Mutating a minibinder against 5-formyltetrahydrofolate cyclo-ligase

Our starting design is a 67-residue minibinder that lays two helices against a helical surface of its target, 5-formyltetrahydrofolate cyclo-ligase from Chitinophagaceae. Every structure and every effect on binding here is computed by a predictive model, and none is measured.

The target sequence: MLKKEARKIYNKKREGISYADKLKWDDLILINFQTIEMPFLQTVFSFYPMEERNEINAFLITDYLHFRNLSLQICYPKMDIKEPNMEAVACKADTVFEANALNILEPLEAEIINPEDIDLVLAPMLVCDVQGNRVGYGKGYYDRYLNRCNPSCIKVGLSYFEPVGKIEDADEFDVALDFCITPQKAYVF

The starting binder: MRIRIDIDEDNEFLIRMVEQLFENAGADFDDWPDFDADDMSPEDLEKLLFVLGRYSGRGLEFEIEED

Here is the predicted structure of the unmutated complex.
Amino acid sequence: MLKKEARKIYNKKREGISYADKLKWDDLILINFQTIEMPFLQTVFSFYPMEERNEINAFLITDYLHFRNLSLQICYPKMDIKEPNMEAVACKADTVFEANALNILEPLEAEIINPEDIDLVLAPMLVCDVQGNRVGYGKGYYDRYLNRCNPSCIKVGLSYFEPVGKIEDADEFDVALDFCITPQKAYVF
Amino acid sequence: MRIRIDIDEDNEFLIRMVEQLFENAGADFDDWPDFDADDMSPEDLEKLLFVLGRYSGRGLEFEIEED
């Protein structure tokens, strides 16, 4: 399956998820995430889920991780104006968020976190394949960012959909996931 | 320490979800709704308590009793 085909199929499938099913599937994803053996995590790079696109409620995952470590630092993406680049920025309780040109909420003023200090990334995606290759929204932000991360950084994708067999046009610069979490189970790559 | 969990018997999803957490912990509980927290590892108890806290007042209630 090509990335373009996967985006067409799985965007449509995600749009069709009922709110009731979404709530149940978000909880199942949390429970399946809990089955992964994790080292101590000090810094996690997450994302703000786009509710209008039925994105997975990543706040359940970061709330759980914060429950395990009250000192956990959670950071969120802030986009560069020139290139498909982003930075991870730390947030405080009083951090102000505004929508950017892509209609994604970003922290207005926040400390940039060194990618080598990130212990775990929650990557937004539509679907992955059985080798851990993800299909995102096609802008390359996460692959570029993940290449800057420490090799020991744990890369977790969240999806409502079971992995497909193979993404045929995976690039050599694409960064594979370590885990994919669905409502059915946690996949390890 | 003992934990008592009360879930409405009609709430099949919550019942199945809590059962899944017990199964993930390797716990064999026929003593629903009441169990000994020492039968779980601290790590598995942490996972359970997070979920119980999330649903407290929203389809389940739970109590922690010191023995």

From the binder's first helix, F13 rests on target K24 and L28, while M17 and L21 meet target I31. From its second helix, F50 nestles among target L30, D63, Y64 and F67, and K47 lies against target Q34 and Y64. Binder E43 and E46 form salt bridges with target R68, and binder R54 and Y55 engage target D27.

What happens if we make F13→M and E43→D together? Predicted binding is weaker, so the starting design remains the incumbent, our best so far. M13 still touches target K24 and L28, and D43 still pairs with target R68, but a hydrogen bond from the backbone of binder K47 to target Q34 disappears. We cannot blame either mutation individually.

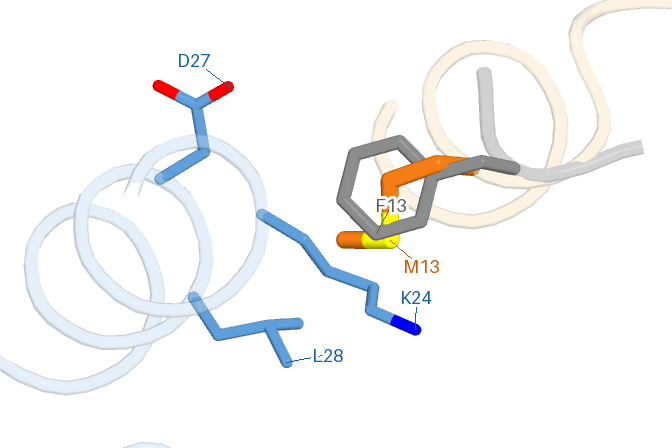
Binder F13→M beside target K24, D27 and L28, with the old side chain in gray, the new one in orange and target residues in blue. The close-ups each come from a single predicted structure, whose polar contacts are dashed; the text counts only contacts that most of the models share.

How about M17→L with E46→D? Predicted affinity rises, and this variant becomes the incumbent. L17 keeps the contact with target I31 and adds D27. D46 retains the contact with target F67 and the salt bridge to R68, and now also lies against that arginine. Both mutations preserve the chemistry while altering the shape, so either may give a closer fit.

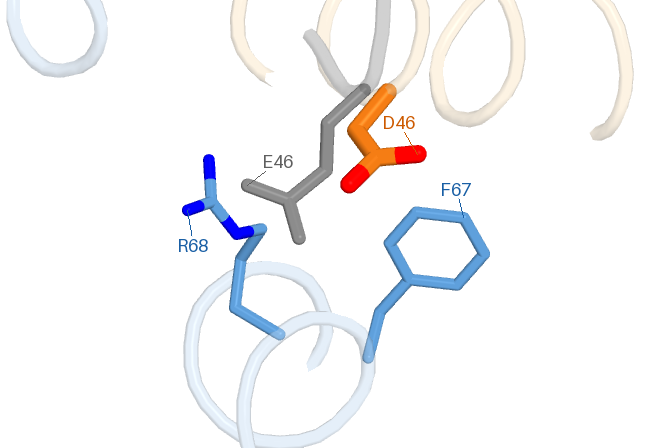
Binder E46→D with target F67 and R68.

What does K47→T do? Predicted binding is far weaker, and the binder can no longer be placed with confidence. Lysine stretches along target Q34 and Y64 and hydrogen bonds to the backbone of Q34. Threonine probably lacks that reach, and its branch near the backbone may also unsettle the helix.

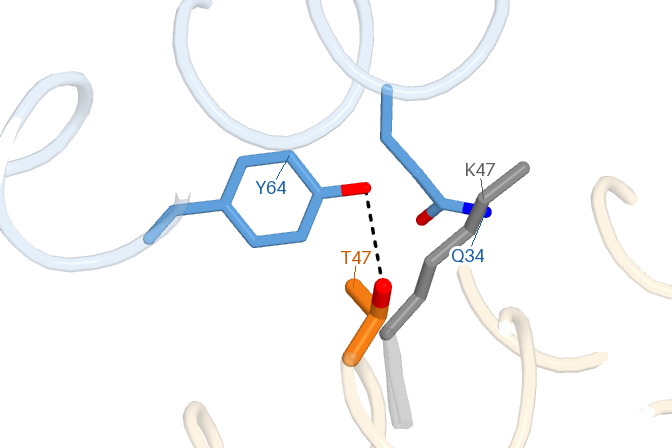
Binder K47→T with target Q34 and Y64.

What would you expect from L21→N with F50→T? The variant is far inferior by the score and has no reliable placement. In the incumbent, L21 covers target I31, and the F50 ring spans target L30, D63, Y64 and F67. Smaller, polar side chains plausibly serve this largely hydrophobic surface poorly, though we cannot separate their effects.

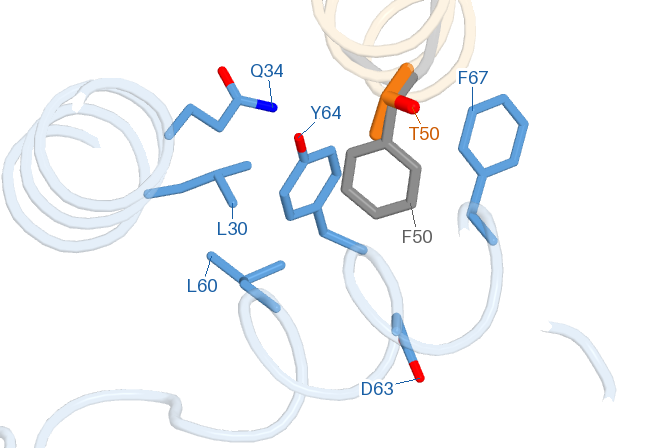
Binder F50→T overlaid on the incumbent's pose, among target L30, D63, Y64 and F67.

And if we reverse a charge with R54→E? Predicted affinity falls sharply, leaving the binding position uncertain. Arginine forms a salt bridge with target D27 and leans on L60. Glutamate would put one negative charge beside another, so repulsion is a likely cause.

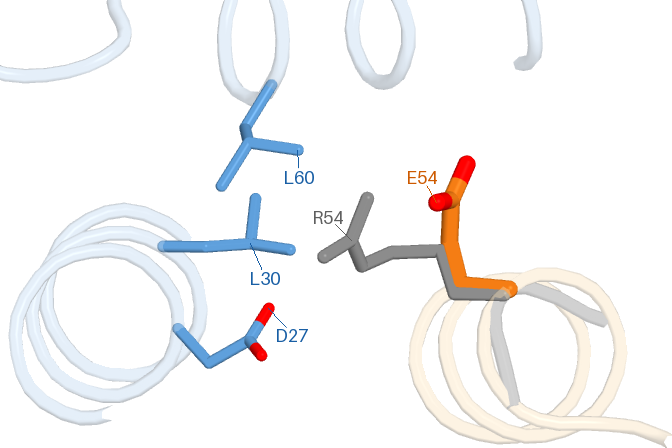
Binder R54→E overlaid on the incumbent's pose, near target D27, L30 and L60.

How does V51→A fare? The modelled interaction gets much weaker, and no dependable complex emerges. Valine only grazes target L30, I31 and Q34, so its contacts hardly explain a loss this large. Perhaps its bulk helps hold the binder's own helices together.

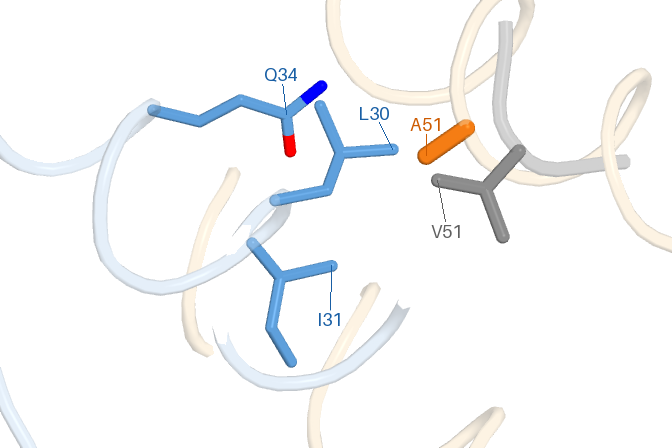
Binder V51→A overlaid on the incumbent's pose, near target L30, I31 and Q34.

What about N24→L, on the binder's first helix? It is predicted to weaken binding greatly, and again the placement is unreliable. Asparagine sits against target T35. This position may prefer a polar side chain, but that contact alone does not tell us why.

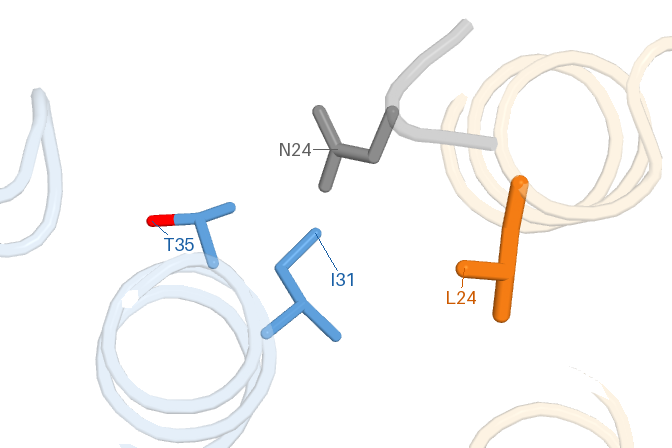
Binder N24→L with target I31 and T35.

Where do L21→V and F50→P take us? Predicted binding is much weaker, with no trustworthy arrangement to inspect. Valine has less reach toward target I31 than leucine. Proline removes the ring that meets target L30, D63, Y64 and F67, and it tends to disrupt helices. Any of these could contribute.

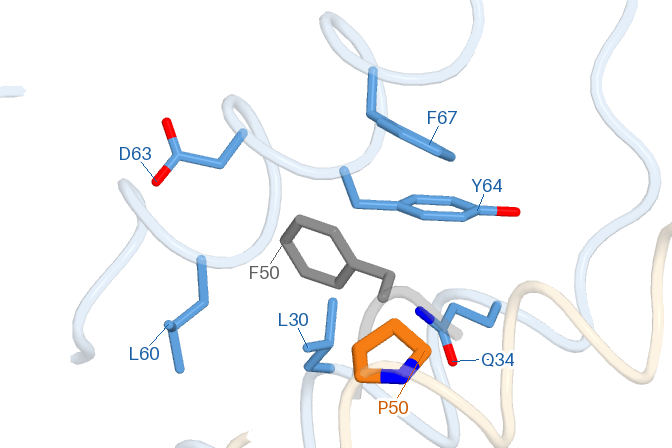
Binder F50→P among target L30, D63, Y64 and F67.

What follows from the charge reversal R16→E? The modelled interaction gets stronger, and E16 joins L17 and D46 in the incumbent. Neither the old nor the new side chain touches the target consistently, so contacts do not explain the gain. Longer-range electrostatics or an effect on the binder's first helix are possibilities.

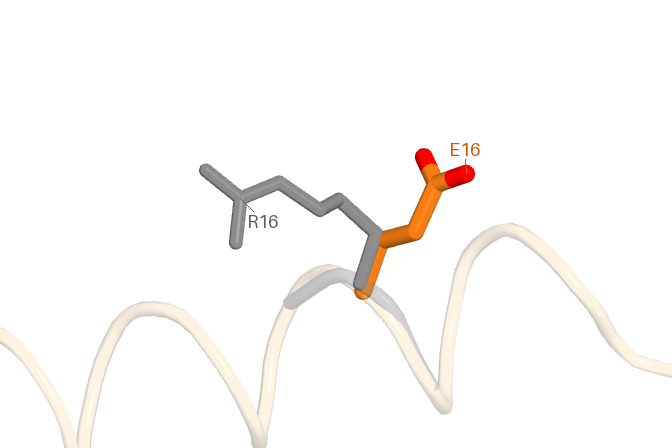
Binder R16→E, with no target residue near enough to draw.

What if we try K47→L? Predicted affinity falls, so lysine stays. Leucine keeps the contacts with target Q34 and Y64 and adds L30 and I31, but this position's hydrogen bonds to Q34 are lost. Binder D44 picks up a hydrogen bond to target Q34, while binder F13 leaves target L28 and binder Q20 leaves target I31. In this setting, the gains apparently do not cover the losses.

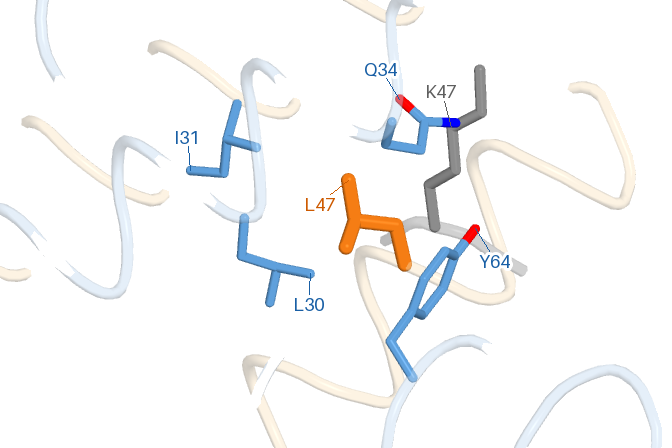
Binder K47→L with target L30, I31, Q34 and Y64.

How does an aromatic ring compare with an acid in D46→F? The variant is inferior by the score. Phenylalanine still meets target F67, but gives up aspartate's packing and salt bridge with target R68. That suggests the charge pairing is worth more here than added hydrophobic surface.

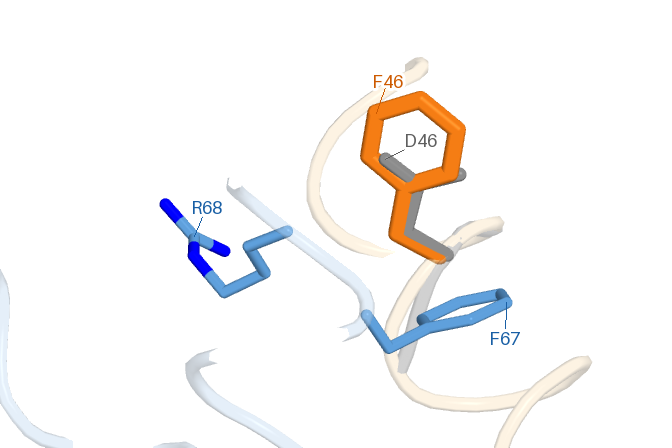
Binder D46→F with target F67 and R68.

What comes of combining L21→I, K47→G and R54→E? Predicted binding is weaker, and the binder sits differently. I21 loses the contact with target I31, and G47 merely brushes target L105 in place of Q34 and Y64. E54 leaves target D27 and L60 for F47, Y48 and P77, hydrogen bonding to the backbone of Y48. Because the binder has moved, this is no evidence that glutamate is tolerated beside target D27.

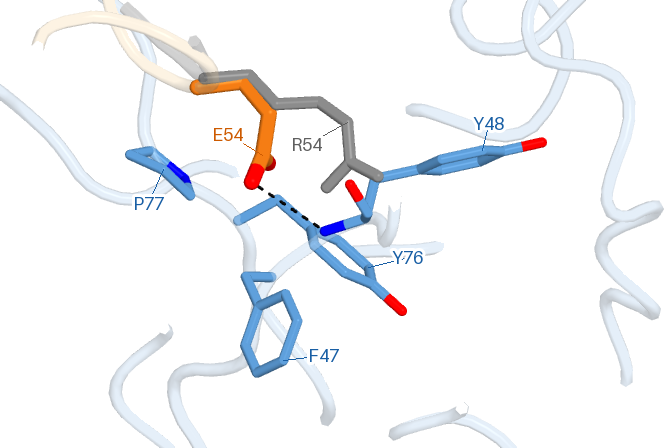
Binder R54→E near target F47, Y48, Y76 and P77, with the incumbent overlaid on the variant's pose.

And what of F13→Y, K47→L and V51→M together? This variant is superior by the score, and all three mutations pass into the incumbent. Y13 stays on target K24 and trades the L28 contact for a hydrogen bond to D27, which suits tyrosine's hydroxyl. L47 again exchanges hydrogen bonding for packing across target L30, I31, Q34 and Y64. M51 reaches target D27, whereas valine only skims the nearby surface.

Elsewhere, binder D44 and the backbone of binder E43 gain hydrogen bonds to target Q34, and binder F50 adds target L60. Binder L17 withdraws from target D27 and I31, and binder Q20 from target I31. Since K47→L alone lowers predicted affinity, one or both of its companions probably compensate for it or change how it fits.

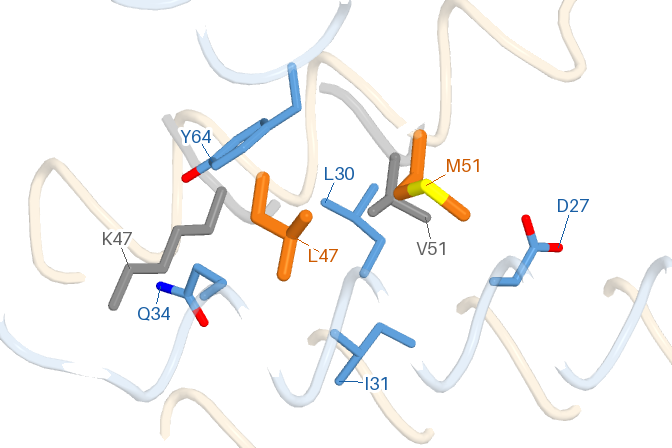
Binder K47→L and V51→M with target D27, L30, I31, Q34 and Y64.

What does L47→A do in this setting? It is predicted to weaken binding. Alanine keeps target Q34 but loses L30, I31 and Y64. The hydrogen bonds from binder E43 and D44 to target Q34 also go, as does binder F50's contact with target L60. Binder L17, N24 and M51 gain contacts with target I31, T35 and L30 respectively, but these seem not to replace leucine's coverage.

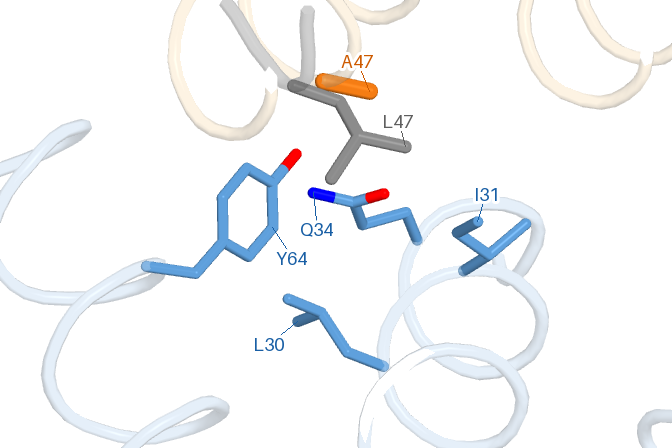
Binder L47→A with target L30, I31, Q34 and Y64.

How about E43→D with S56→E? Predicted affinity is about the same, and the incumbent stays. D43 forms a salt bridge with target R68, replacing glutamate's packing there and its backbone hydrogen bond to target Q34. Binder position 56, in a loop, has no lasting target contact either way. The changes may simply balance.

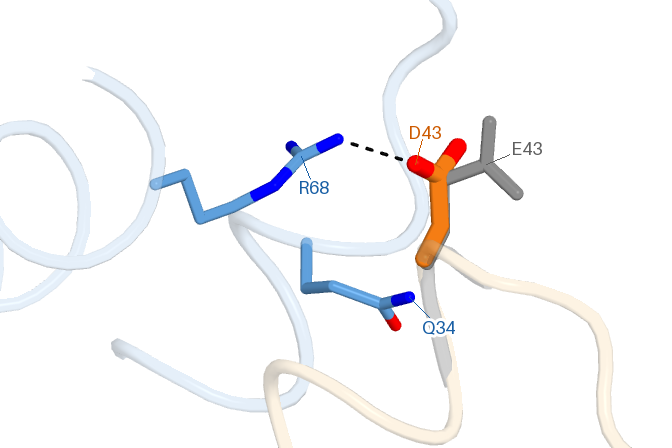
Binder E43→D with target Q34 and R68.

What happens with R54→K? Predicted binding is essentially unchanged, and arginine is kept. Lysine makes the same salt bridge to target D27 and the same contact with L60. Set beside R54→E, this suggests that a positive charge on a long side chain is what matters.

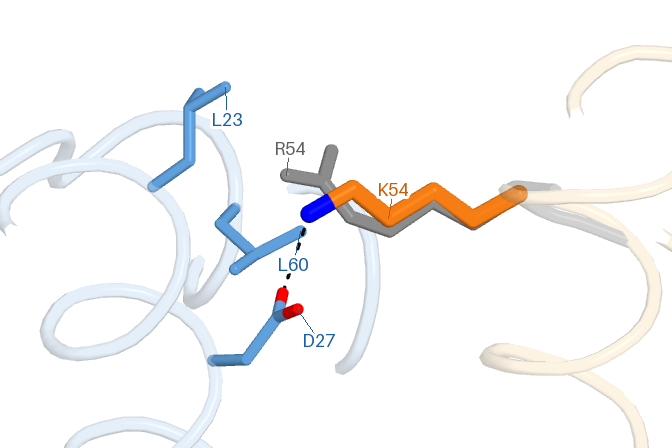
Binder R54→K with target L23, D27 and L60.

The best design overall carries F13→Y, R16→E, M17→L, E46→D, K47→L and V51→M. Its predicted binding is far stronger than the starting design's, and its interface is modelled with confidence.

Its sequence: MRIRIDIDEDNEYLIELVEQLFENAGADFDDWPDFDADDMSPEDLDLLLFMLGRYSGRGLEFEIEED

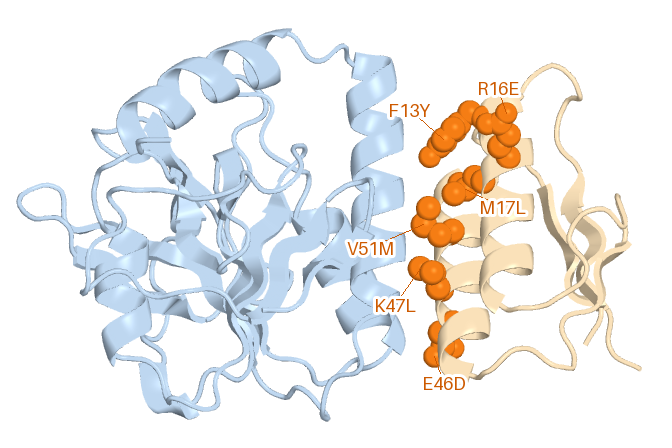
The whole final complex, with the target in pale blue, the binder in pale orange and side chains that differ from the start as orange spheres.

So what does this target want from a binder? The predictions favor a helix with a hydrophobic center and complementary charges on either side. At the center, binder F50 and L47 cover the surface around target L30, I31, L60, Y64 and F67, with binder L21 also touching I31. Leucine at binder position 47 is favored only when it arrives with Y13 and M51.

On one side, the predictions favor an acid at binder position 46 facing target R68, with binder E43 and D44 hydrogen bonding to target Q34. On the other, they favor arginine or lysine at binder position 54 facing target D27, which also takes hydrogen bonds from binder Y13 and Y55. Away from the interface, they prefer glutamate to arginine at binder position 16.

In the binder, they argue against an acid at 54, phenylalanine at 46, leucine at 24, short side chains at 47 and alanine at 51. Threonine and proline at 50 also look best avoided, although each appears only alongside a mutation at 21.